# Tuning a nanobody against an Alba-like domain protein, step by step

The target here is an Alba-like domain-containing protein from the fish parasite *Ichthyophthirius multifiliis*. Alba-type domains are known for binding DNA and RNA.

Target sequence: MSEQQQNQRQQHNSSTINVSRTTTSRTIQTRIKGALNHHEKVTVSGIGSAVENVVQSVAELQQKKLVVIAKTTTNLANQQSQRQSHQLLVELTRGEEFKLGGNQQQEQN

The binder is a nanobody, and its residues are numbered straight along the chain, not by an antibody scheme.

Starting design: QVQLQESGGGLVQAGGSLRLSCAASGNSYILFGLGWYRQAPGKEREFVAAIIRGAPTNYADSVKGRFTISRDNAKNTVYLQMNSLKPEDTAVYYCASLFGSYWGQGTQVTVSS

Co-folded model of the target and the binder:
């Protein structure tokens, strides 16, 4: 096996979910839970008006202990810019109540 | 319907302390990130401190070591503890949500020499 193949197998999967202004909190939460079934880390990114939806989605999942916030990063536009462009990136891992593969069936059935 | 309300401002002697409060109403996720800003007469508004879930607390260099930001989730309130106050700290202090979507009306802090 080459080192490239070995590195690819050993690299923990990560995924980024980019949220638009119209992506609902429910949709964001469903996508986060789905991605955490396949990835060790999931980053949720929102820009401008999408940031509130990101915050709400992450807060609700954290309250249910389905995720842990590992890191939060903000990108602030230059104060000289008249159209500010703010980005929030929240890196998440599985919380103590998260169950691989069967999480949604157990809670909803 | 998100509202931020500051309190705790006033007149204090140099070397003294004040604690500002920022009470949030409307929803509980507003406390994901809040910050304090201040504006002295004739000056531009400047950053003071911020508390954001999943990030270290952050402070302007001019207040580091003297000011402490904290959060009480049960009360939906963020605090700014201001110690070792100087006349240069005289300003209107504003609480703001992440990226400035919501602002309080401000509270006056006056530090006399």
């Amino acid at each position: 096996m080459s080192e490239q193949q070995q590195n690819q197998r050993q690299q923990h999967n990560s995924s980024t979910i980019n949220v638009s202004r119209t992506t609902t909190s429910r949709t964001i939460q469903t996508r986060i839970k789905g991605a955490l079934n396949h990835h060790e880390k999931v980053t949720v990114s929102g820009i401008g008006s999408a940031v509130e939806n990101v915050v709400q989605s992450v807060a609700e999942l954290q309250q249910k202990k389905l995720v842990v916030i590992a890191k939060t990063t903000t990108n602030l536009a230059n104060q000289q810019s008249q159209r500010q462009s703010h980005q929030l990136l929240v890196e998440l891992t599985r919380g103590e109540e998260f169950k691989l593969g069967g999480n949604q069936q157990q809670e909803q059935n | 319907q998100v509202q931020l309300q500051e309190s705790g401002g006033g007149l204090v002697q140099a070397g003294g302390s004040l604690r500002l409060s920022c009470a949030a109403s409307g929803n509980s996720y507003i406390l994901f990130g809040l910050g304090w800003y201040r504006q002295a007469p004739g000056k531009e508004r400047e950053f003071v401190a911020a508390i954001i879930r999943g990030a270290p607390t952050n402070y302007a260099d001019s207040v580091k070591g003297r000011f402490t930001i904290s959060r009480d989730n049960a009360k939906n309130t963020v605090y700014l503890q201001m110690n070792s106050l100087k006349p240069e700290d005289t300003a209107v202090y504003y609480c703001a949500s992440l990226f400035g979507s919501y602002w309080g009306q401000g509270t006056q802090v006056t530090v006399s020499s």

Poses and outcomes alike are computed: each result is a predicted change in binding that nobody has measured.

In the starting pose, all three binding loops touched the target. In CDR1, Tyr29 rested on target Val55 and Gln56, while Phe32 sat among target Val55, Val58, Ile69 and Leu88. In CDR2, Ile52 lay against target Thr72, and the backbones of Arg53 and Gly54 both hydrogen-bonded to that same threonine. In CDR3, Leu98 met target Leu88, and Phe99 filled a patch formed by target Val51, Thr74, Leu76, His86, Gln87 and Leu88. It was a mostly greasy interface, pinned by backbone hydrogen bonds along one strand.

## 1. Y29N/I52F/A55P

This step swapped Tyr29 (on target Val55 and Gln56), Ile52 (on target Thr72) and Ala55, a CDR2 residue that only grazed Thr72. In silico, the Y29N/I52F/A55P variant's affinity declined sharply relative to the starting design, which stayed the current lead. The modelling no longer gave a trustworthy docked arrangement, so there are no new contacts to read. One plausible factor is that proline stiffens the backbone, right beside the Gly54 backbone bond.

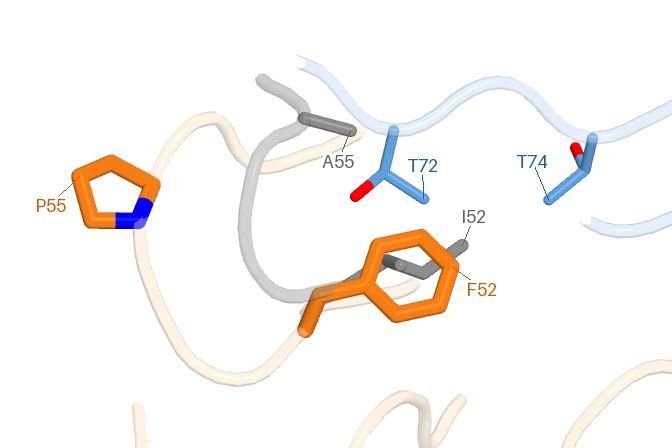
I52F and A55P laid onto the earlier design's pose, with target Thr72 and Thr74; the old side chains are gray, the new ones orange and the target's residues blue. The close-ups each come from a single predicted structure, whose polar contacts are dashed; the text counts only contacts that most of the models share.

## 2. I52S/F99T

Ile52 still lay on target Thr72, and Phe99 covered its broad patch from target Val51 to Leu88. Both were swapped for small, polar residues. Introduced into this binder, I52S/F99T was predicted to be a large setback for binding, and the lead did not change. Again no reliable pose came out. Probably too much greasy surface was lost at once, though the pair can't be split.

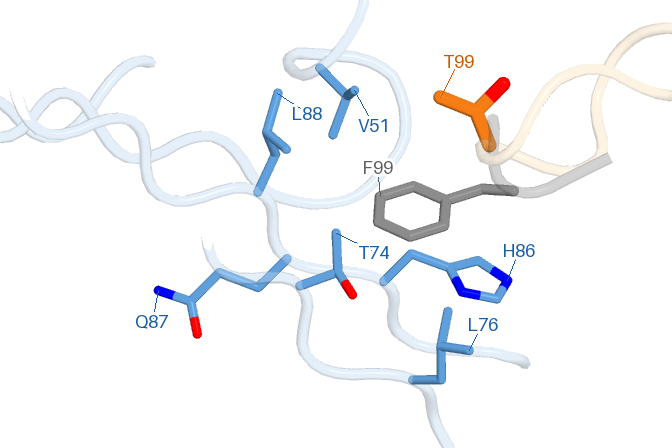
F99T laid onto the earlier design's pose, with target Val51, Thr74, Leu76, His86, Gln87 and Leu88.

## 3. G54S/L98I

Gly54 in CDR2 paired backbone to backbone with target Thr72, and Leu98 in CDR3 sat on target Leu88. Taken together, G54S/L98I appeared to disfavor binding strongly in the predictions, so the starting design remained the lead. The position of the complex was too uncertain to interpret. Serine adds a side chain where glycine had none, which may crowd that backbone contact. Isoleucine is as greasy as leucine, differing only in shape.

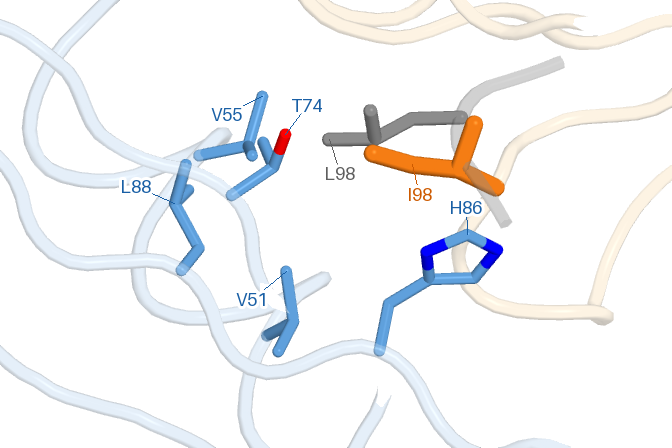
L98I, with target Val51, Val55, Thr74, His86 and Leu88.

## 4. F32Y/A55S/S101R

Phe32 sat among target Val55, Val58, Ile69 and Leu88. Ala55 brushed target Thr72, and Ser101 in CDR3 brushed target Glu52. Assuming the binder acquired F32Y/A55S/S101R, the complex was expected to be much less stable, and the swaps were dropped. No dependable contacts were predicted. Arginine facing an acidic glutamate looks sensible on paper, but tyrosine also brings a hydroxyl into a greasy pocket, which may have cost more.

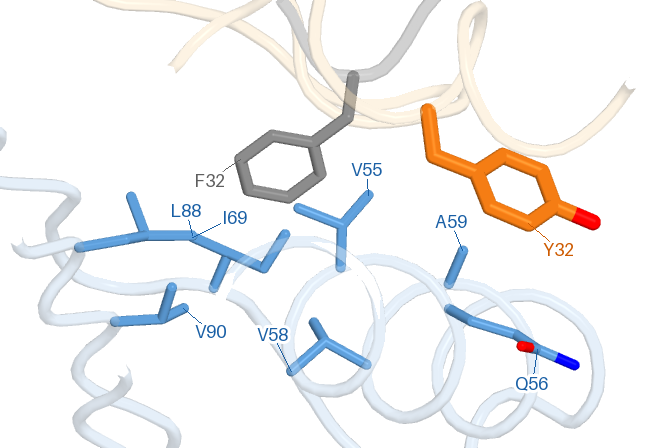
F32Y, with target Val55, Gln56, Val58, Ala59, Ile69, Leu88 and Val90.

## 5. F32V/G54Y

The same Phe32 was swapped for a smaller aliphatic residue, and Gly54, with its backbone bond to target Thr72, for a large aromatic one. Under F32V/G54Y, binding to the target was predicted to be much worse, and the lead held. The modelled complex lost its definition. Valine fills less space than phenylalanine and tyrosine adds a lot of bulk at 54, so either could have hurt.

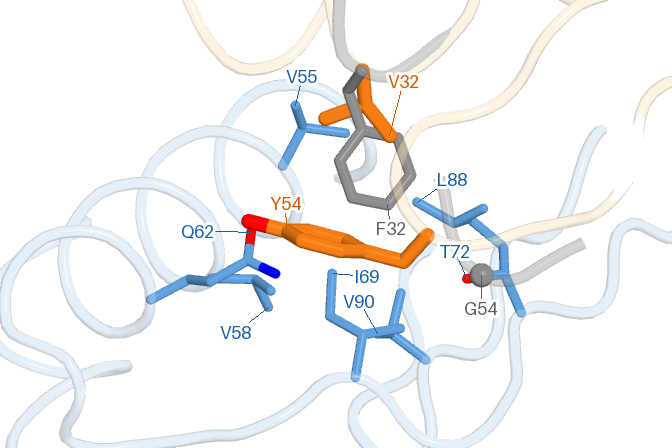
F32V and G54Y laid onto the earlier design's pose, with target Val55, Val58, Gln62, Ile69, Thr72, Leu88 and Val90.

## 6. F32L/L98N/Y102F

This step touched Phe32 in its greasy pocket, Leu98 on target Leu88, and Tyr102, a CDR3 residue just reaching target Glu52. In silico, the F32L/L98N/Y102F variant's affinity fell far below that of the current lead, which was kept. No clear docking was recovered. Asparagine is a likely contributor, since its polar amide is a poor match for a leucine.

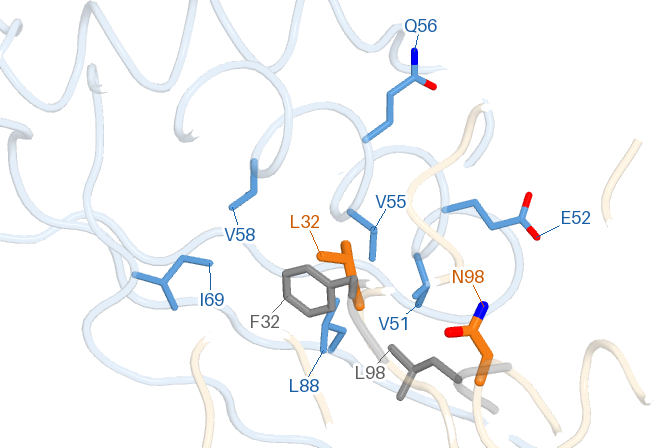
F32L and L98N laid onto the earlier design's pose, with target Val51, Glu52, Val55, Gln56, Val58, Ile69 and Leu88.

## 7. I52Y/A55H/L98Y

Ile52 (on target Thr72), Ala55 (grazing Thr72) and Leu98 (on target Leu88) all went to larger ring-bearing residues. Introduced into this binder, I52Y/A55H/L98Y was predicted to be a severe setback for binding, leaving the starting design in front. The prediction could not place the variant with any certainty. Three bulkier side chains may simply not have fitted.

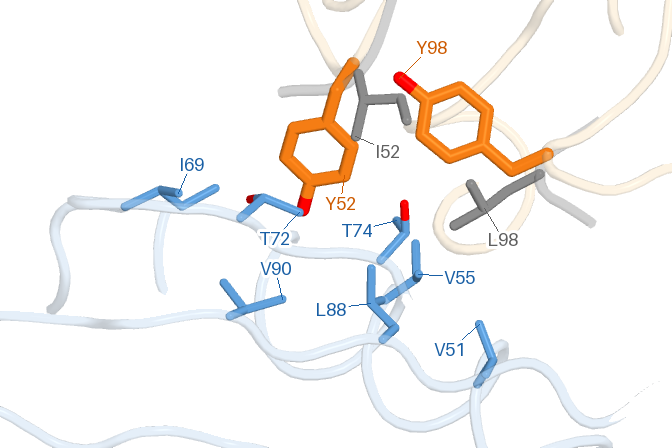
I52Y and L98Y laid onto the earlier design's pose, with target Val51, Val55, Ile69, Thr72, Thr74, Leu88 and Val90.

## 8. N58E/S101T

Asn58, at the far end of CDR2, had no lasting contact with the target, and Ser101 only brushed target Glu52. Taken together, N58E/S101T appeared to favor binding strongly in the predictions, and the variant became the current lead. Glu58 now skimmed target Ala77, while Thr101 rested properly against target Glu52. Threonine's extra methyl probably helped there, but contacts this modest don't fully explain so large a gain.

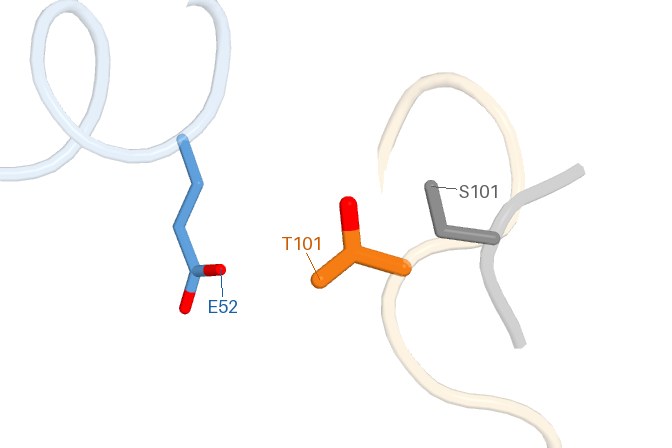
S101T, with target Glu52.

## 9. Y29F/L31I/T101S

In the current lead, Tyr29 hydrogen-bonded to target Glu52 and lay on target Gln56. Leu31 in CDR1 touched nothing steadily, and Thr101 sat on Glu52. Assuming the binder acquired Y29F/L31I/T101S, the complex was expected to be far less stable, so the lead from step 8 stayed. No usable pose emerged. Phenylalanine lacks the hydroxyl that tyrosine needs for its side-chain hydrogen bond, a likely part of the loss.

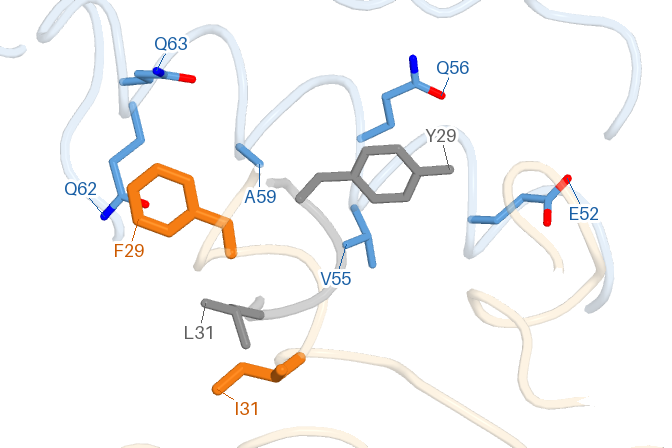
Y29F and L31I, with target Glu52, Val55, Gln56, Ala59, Gln62 and Gln63.

## 10. G33A/L34M/R53L

Gly33 and Leu34, at the end of CDR1, had no steady target contact. Arg53 in CDR2 hydrogen-bonded to target Gln62, and its backbone bonded to target Thr72. Under G33A/L34M/R53L, binding to the target was predicted to be better, and this became the current lead. Leu53 gave up the Gln62 bond, kept the backbone one and packed against target Ile69. Leu98 moved from target Leu88 to Glu52 and Val55, and Phe99 let go of Gln87. Greasy leucine suits isoleucine better than a charged arginine does, but the other two swaps may have contributed.

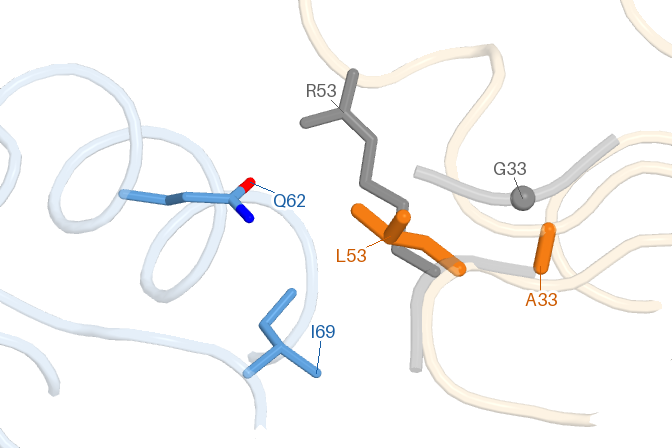
R53L and G33A, with target Gln62 and Ile69.

## 11. Y29F/T101N

Tyr29 now bonded to target Glu52 and lay across Glu52, Val55 and Gln56, while Thr101 merely skimmed Glu52. In silico, the Y29F/T101N variant's affinity declined sharply relative to the current lead, which was retained. The binder shifted on the target. Phe29 kept Gln56 and picked up target Ala59, but lost Glu52 and Val55, and Asn101 touched nothing steadily. Leu53 and Gly54 both lost their backbone bonds to target Thr72. Losing the tyrosine hydroxyl probably loosened the CDR1 anchor.

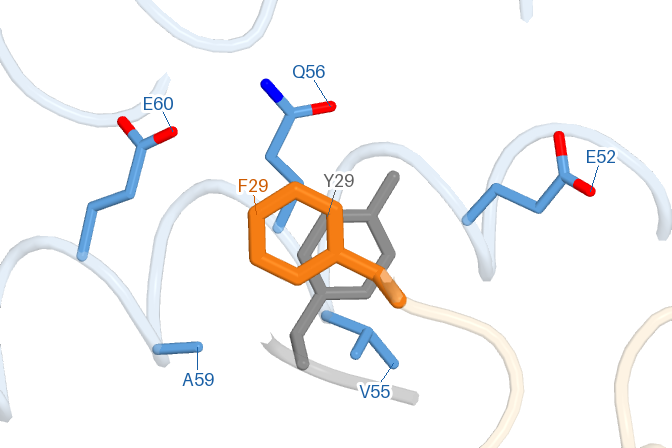
Y29F, with target Glu52, Val55, Gln56, Ala59 and Glu60.

## 12. G54L/E58Q

Gly54 held its backbone pairing with target Thr72, and Glu58 skimmed target Ala77. Introduced into this binder, G54L/E58Q was predicted to be a setback for binding, and it wasn't kept. The new contacts looked attractive: Leu54 packed on target Ile69 without losing the backbone bond, and the Gln58 side chain hydrogen-bonded to the backbone of Ala77. However, Phe32 and Leu53 both came off Ile69. The added leucine may have displaced them.

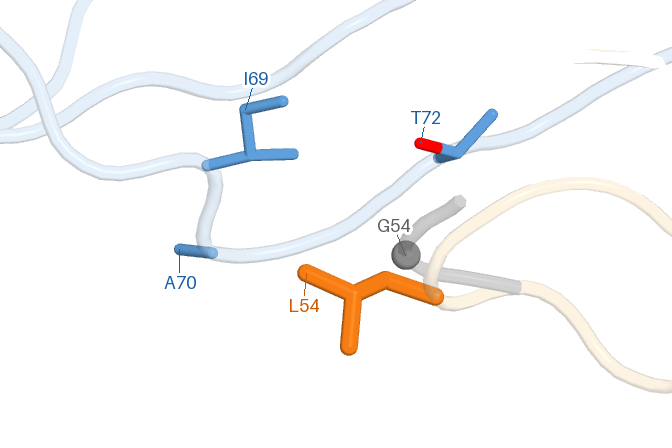
G54L, with target Ile69, Ala70 and Thr72.

## 13. Y59F/G100S/T101N

Tyr59, just after CDR2, and Gly100 in CDR3 had no steady target contact, and Thr101 only brushed target Glu52. Taken together, Y59F/G100S/T101N appeared to favor binding in the predictions, and the variant became the current lead. Ser100 now grazed Glu52, while Phe59 and Asn101 touched nothing steadily. Around them, Leu98 left Glu52 for target Leu76 and Ala77, and Phe99 gained Glu52. Phe32 lost Ile69, and the framework residue Phe47 lost Leu76. With gains and losses this mixed, the contacts don't single out a cause.

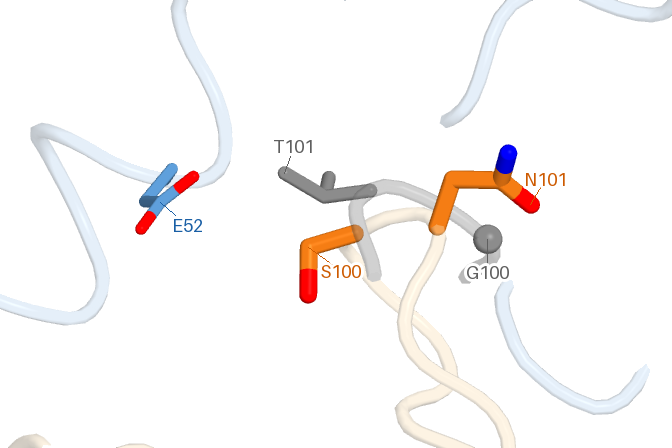
G100S and T101N, with target Glu52.

## 14. S28N/I52E/G54L

Ser28 in CDR1 skimmed target Gln63, Ile52 now packed on target Thr74, and Gly54 kept its backbone bond to Thr72. Assuming the binder acquired S28N/I52E/G54L, the complex was expected to be much less stable, and the lead from step 13 stood. The variant's placement was too doubtful to read. A charged glutamate replacing a buried-type, greasy isoleucine is a reasonable suspect.

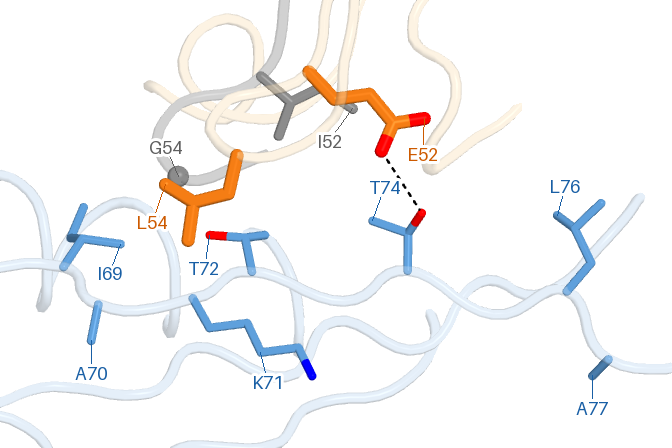
G54L and I52E, with target Ile69, Ala70, Lys71, Thr72, Thr74, Leu76 and Ala77.

## 15. Y29F/L53V/S100R

Tyr29 bonded to target Glu52 and covered Val55 and Gln56. Leu53 sat on target Ile69 with its backbone bonded to Thr72, and Ser100 grazed Glu52. Under Y29F/L53V/S100R, binding to the target was predicted to be worse, so these swaps were left out. Arg100 did form a salt bridge with Glu52, and Val53 kept both of Leu53's contacts. Phe29, however, lost Glu52 and Val55, keeping Gln56 and adding Ala59. The new charge pair apparently didn't make up for what the other swaps cost.

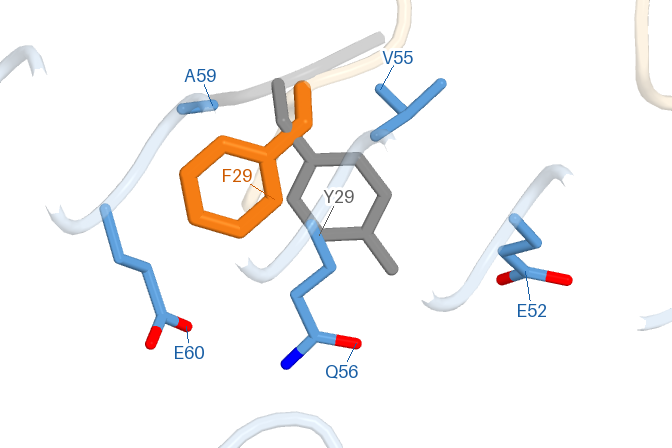
Y29F, with target Glu52, Val55, Gln56, Ala59 and Glu60.

## 16. S28T/L53G/F99G

Ser28 skimmed target Gln63, Leu53 packed on target Ile69, and Phe99 packed on target Glu52, Val55 and Leu76. In silico, the S28T/L53G/F99G variant's affinity dropped far below that of the current lead, which remained in place. The binder moved. Thr28 touched nothing steadily, Gly53 barely reached Gln62 and Ile69, and Gly99 had only a backbone bond to Glu52. Tyr29 swung from Glu52 to target Glu60. Two glycines can't replace the greasy surface of leucine and phenylalanine, which probably explains much of the loss.

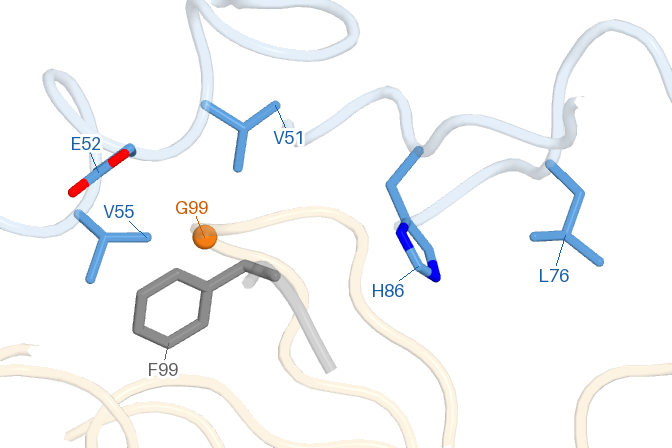
F99G, with target Val51, Glu52, Val55, Leu76 and His86.

## 17. Y29F/G54L

Tyr29 (bonded to target Glu52, resting on Val55 and Gln56) and Gly54 (backbone-paired with Thr72) were swapped together. Introduced into this binder, Y29F/G54L was predicted to be a major setback for binding, and the lead was unchanged. No well-defined complex was predicted. The missing hydroxyl at 29 and the added bulk at 54 are both candidates.

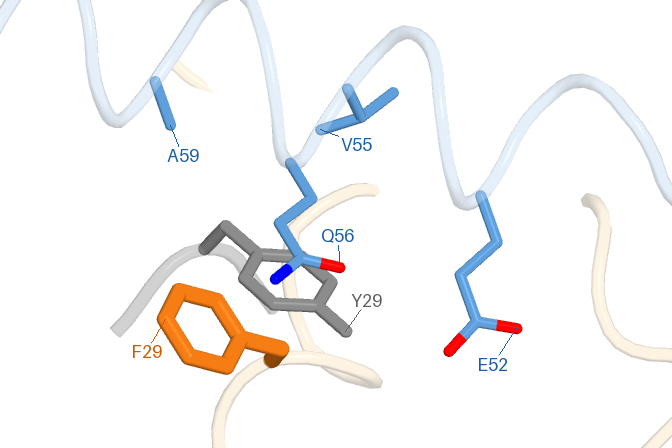
Y29F, with target Glu52, Val55, Gln56 and Ala59.

## 18. L53N/G54S

Leu53 packed on target Ile69, and both it and Gly54 bonded through their backbones to target Thr72. Taken together, L53N/G54S appeared to disfavor binding strongly in the predictions, and the swaps were rejected. The pose shifted: Asn53 just grazed Gln62 and Ile69, Ser54 touched nothing steadily, and both backbone bonds were gone. Tyr29 also left Val55, and Phe47 left target Gln79. Polar asparagine is probably a poor partner for Ile69.

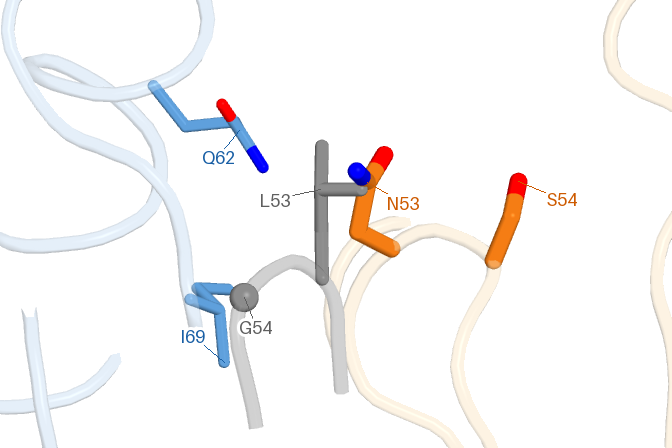
L53N and G54S, with the old binder laid onto the new pose and target Gln62 and Ile69 shown.

## The best design and what this target wants

The best design was the lead from step 13, which carries G33A, L34M, R53L, N58E, Y59F, G100S and S101N relative to the start. It was predicted to bind far better than the starting design, with a confidently modelled interface.

Final design: QVQLQESGGGLVQAGGSLRLSCAASGNSYILFAMGWYRQAPGKEREFVAAIILGAPTEFADSVKGRFTISRDNAKNTVYLQMNSLKPEDTAVYYCASLFSNYWGQGTQVTVSS

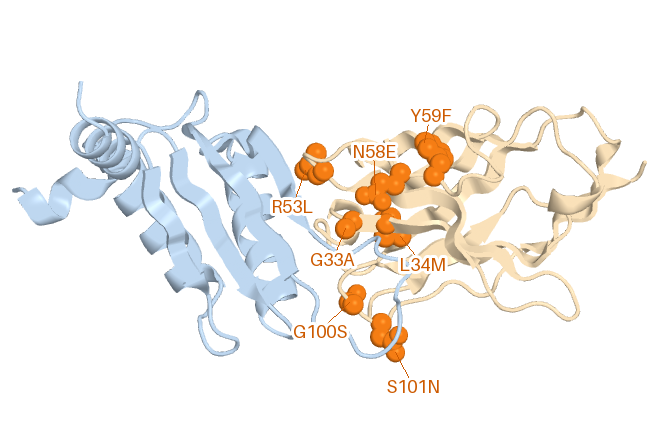
The whole final complex, target in pale blue and binder in pale orange, with the side chains that differ from the start as orange spheres.

The predictions favor a greasy binder surface held in place by a few well-placed hydrogen bonds. Position 29 wants tyrosine, whose ring covers target Val55 and Gln56 while its hydroxyl allows a bond to Glu52. Every variant with phenylalanine there scored worse, though always alongside other swaps. Position 32 favors phenylalanine, as tyrosine, valine and leucine all came with large predicted losses.

In CDR2, position 52 favors a mid-sized greasy residue, and larger, smaller polar and charged replacements all coincided with losses. Leucine at 53 suits target Ile69. Glycine and asparagine there went with losses, while valine kept the contacts in a variant that still came out worse. Position 54 is best left as glycine: serine, tyrosine and leucine all fared poorly, even when the backbone bond to Thr72 survived.

In CDR3, the predictions favor leucine at 98 and phenylalanine at 99, covering the patch around target Leu76. Positions 100 and 101, near Glu52, look more forgiving, but a salt bridge from 100 did not rescue its variant. The roles of 33, 34, 58 and 59 remain unclear, because their swaps only ever arrived in company.

What to avoid, then, is polar or shrunken side chains at the greasy positions, bulk at 54, and trading the Tyr29 contacts for a new charge elsewhere. Because every step combined several swaps, these are leanings, and single swaps would be the way to test them.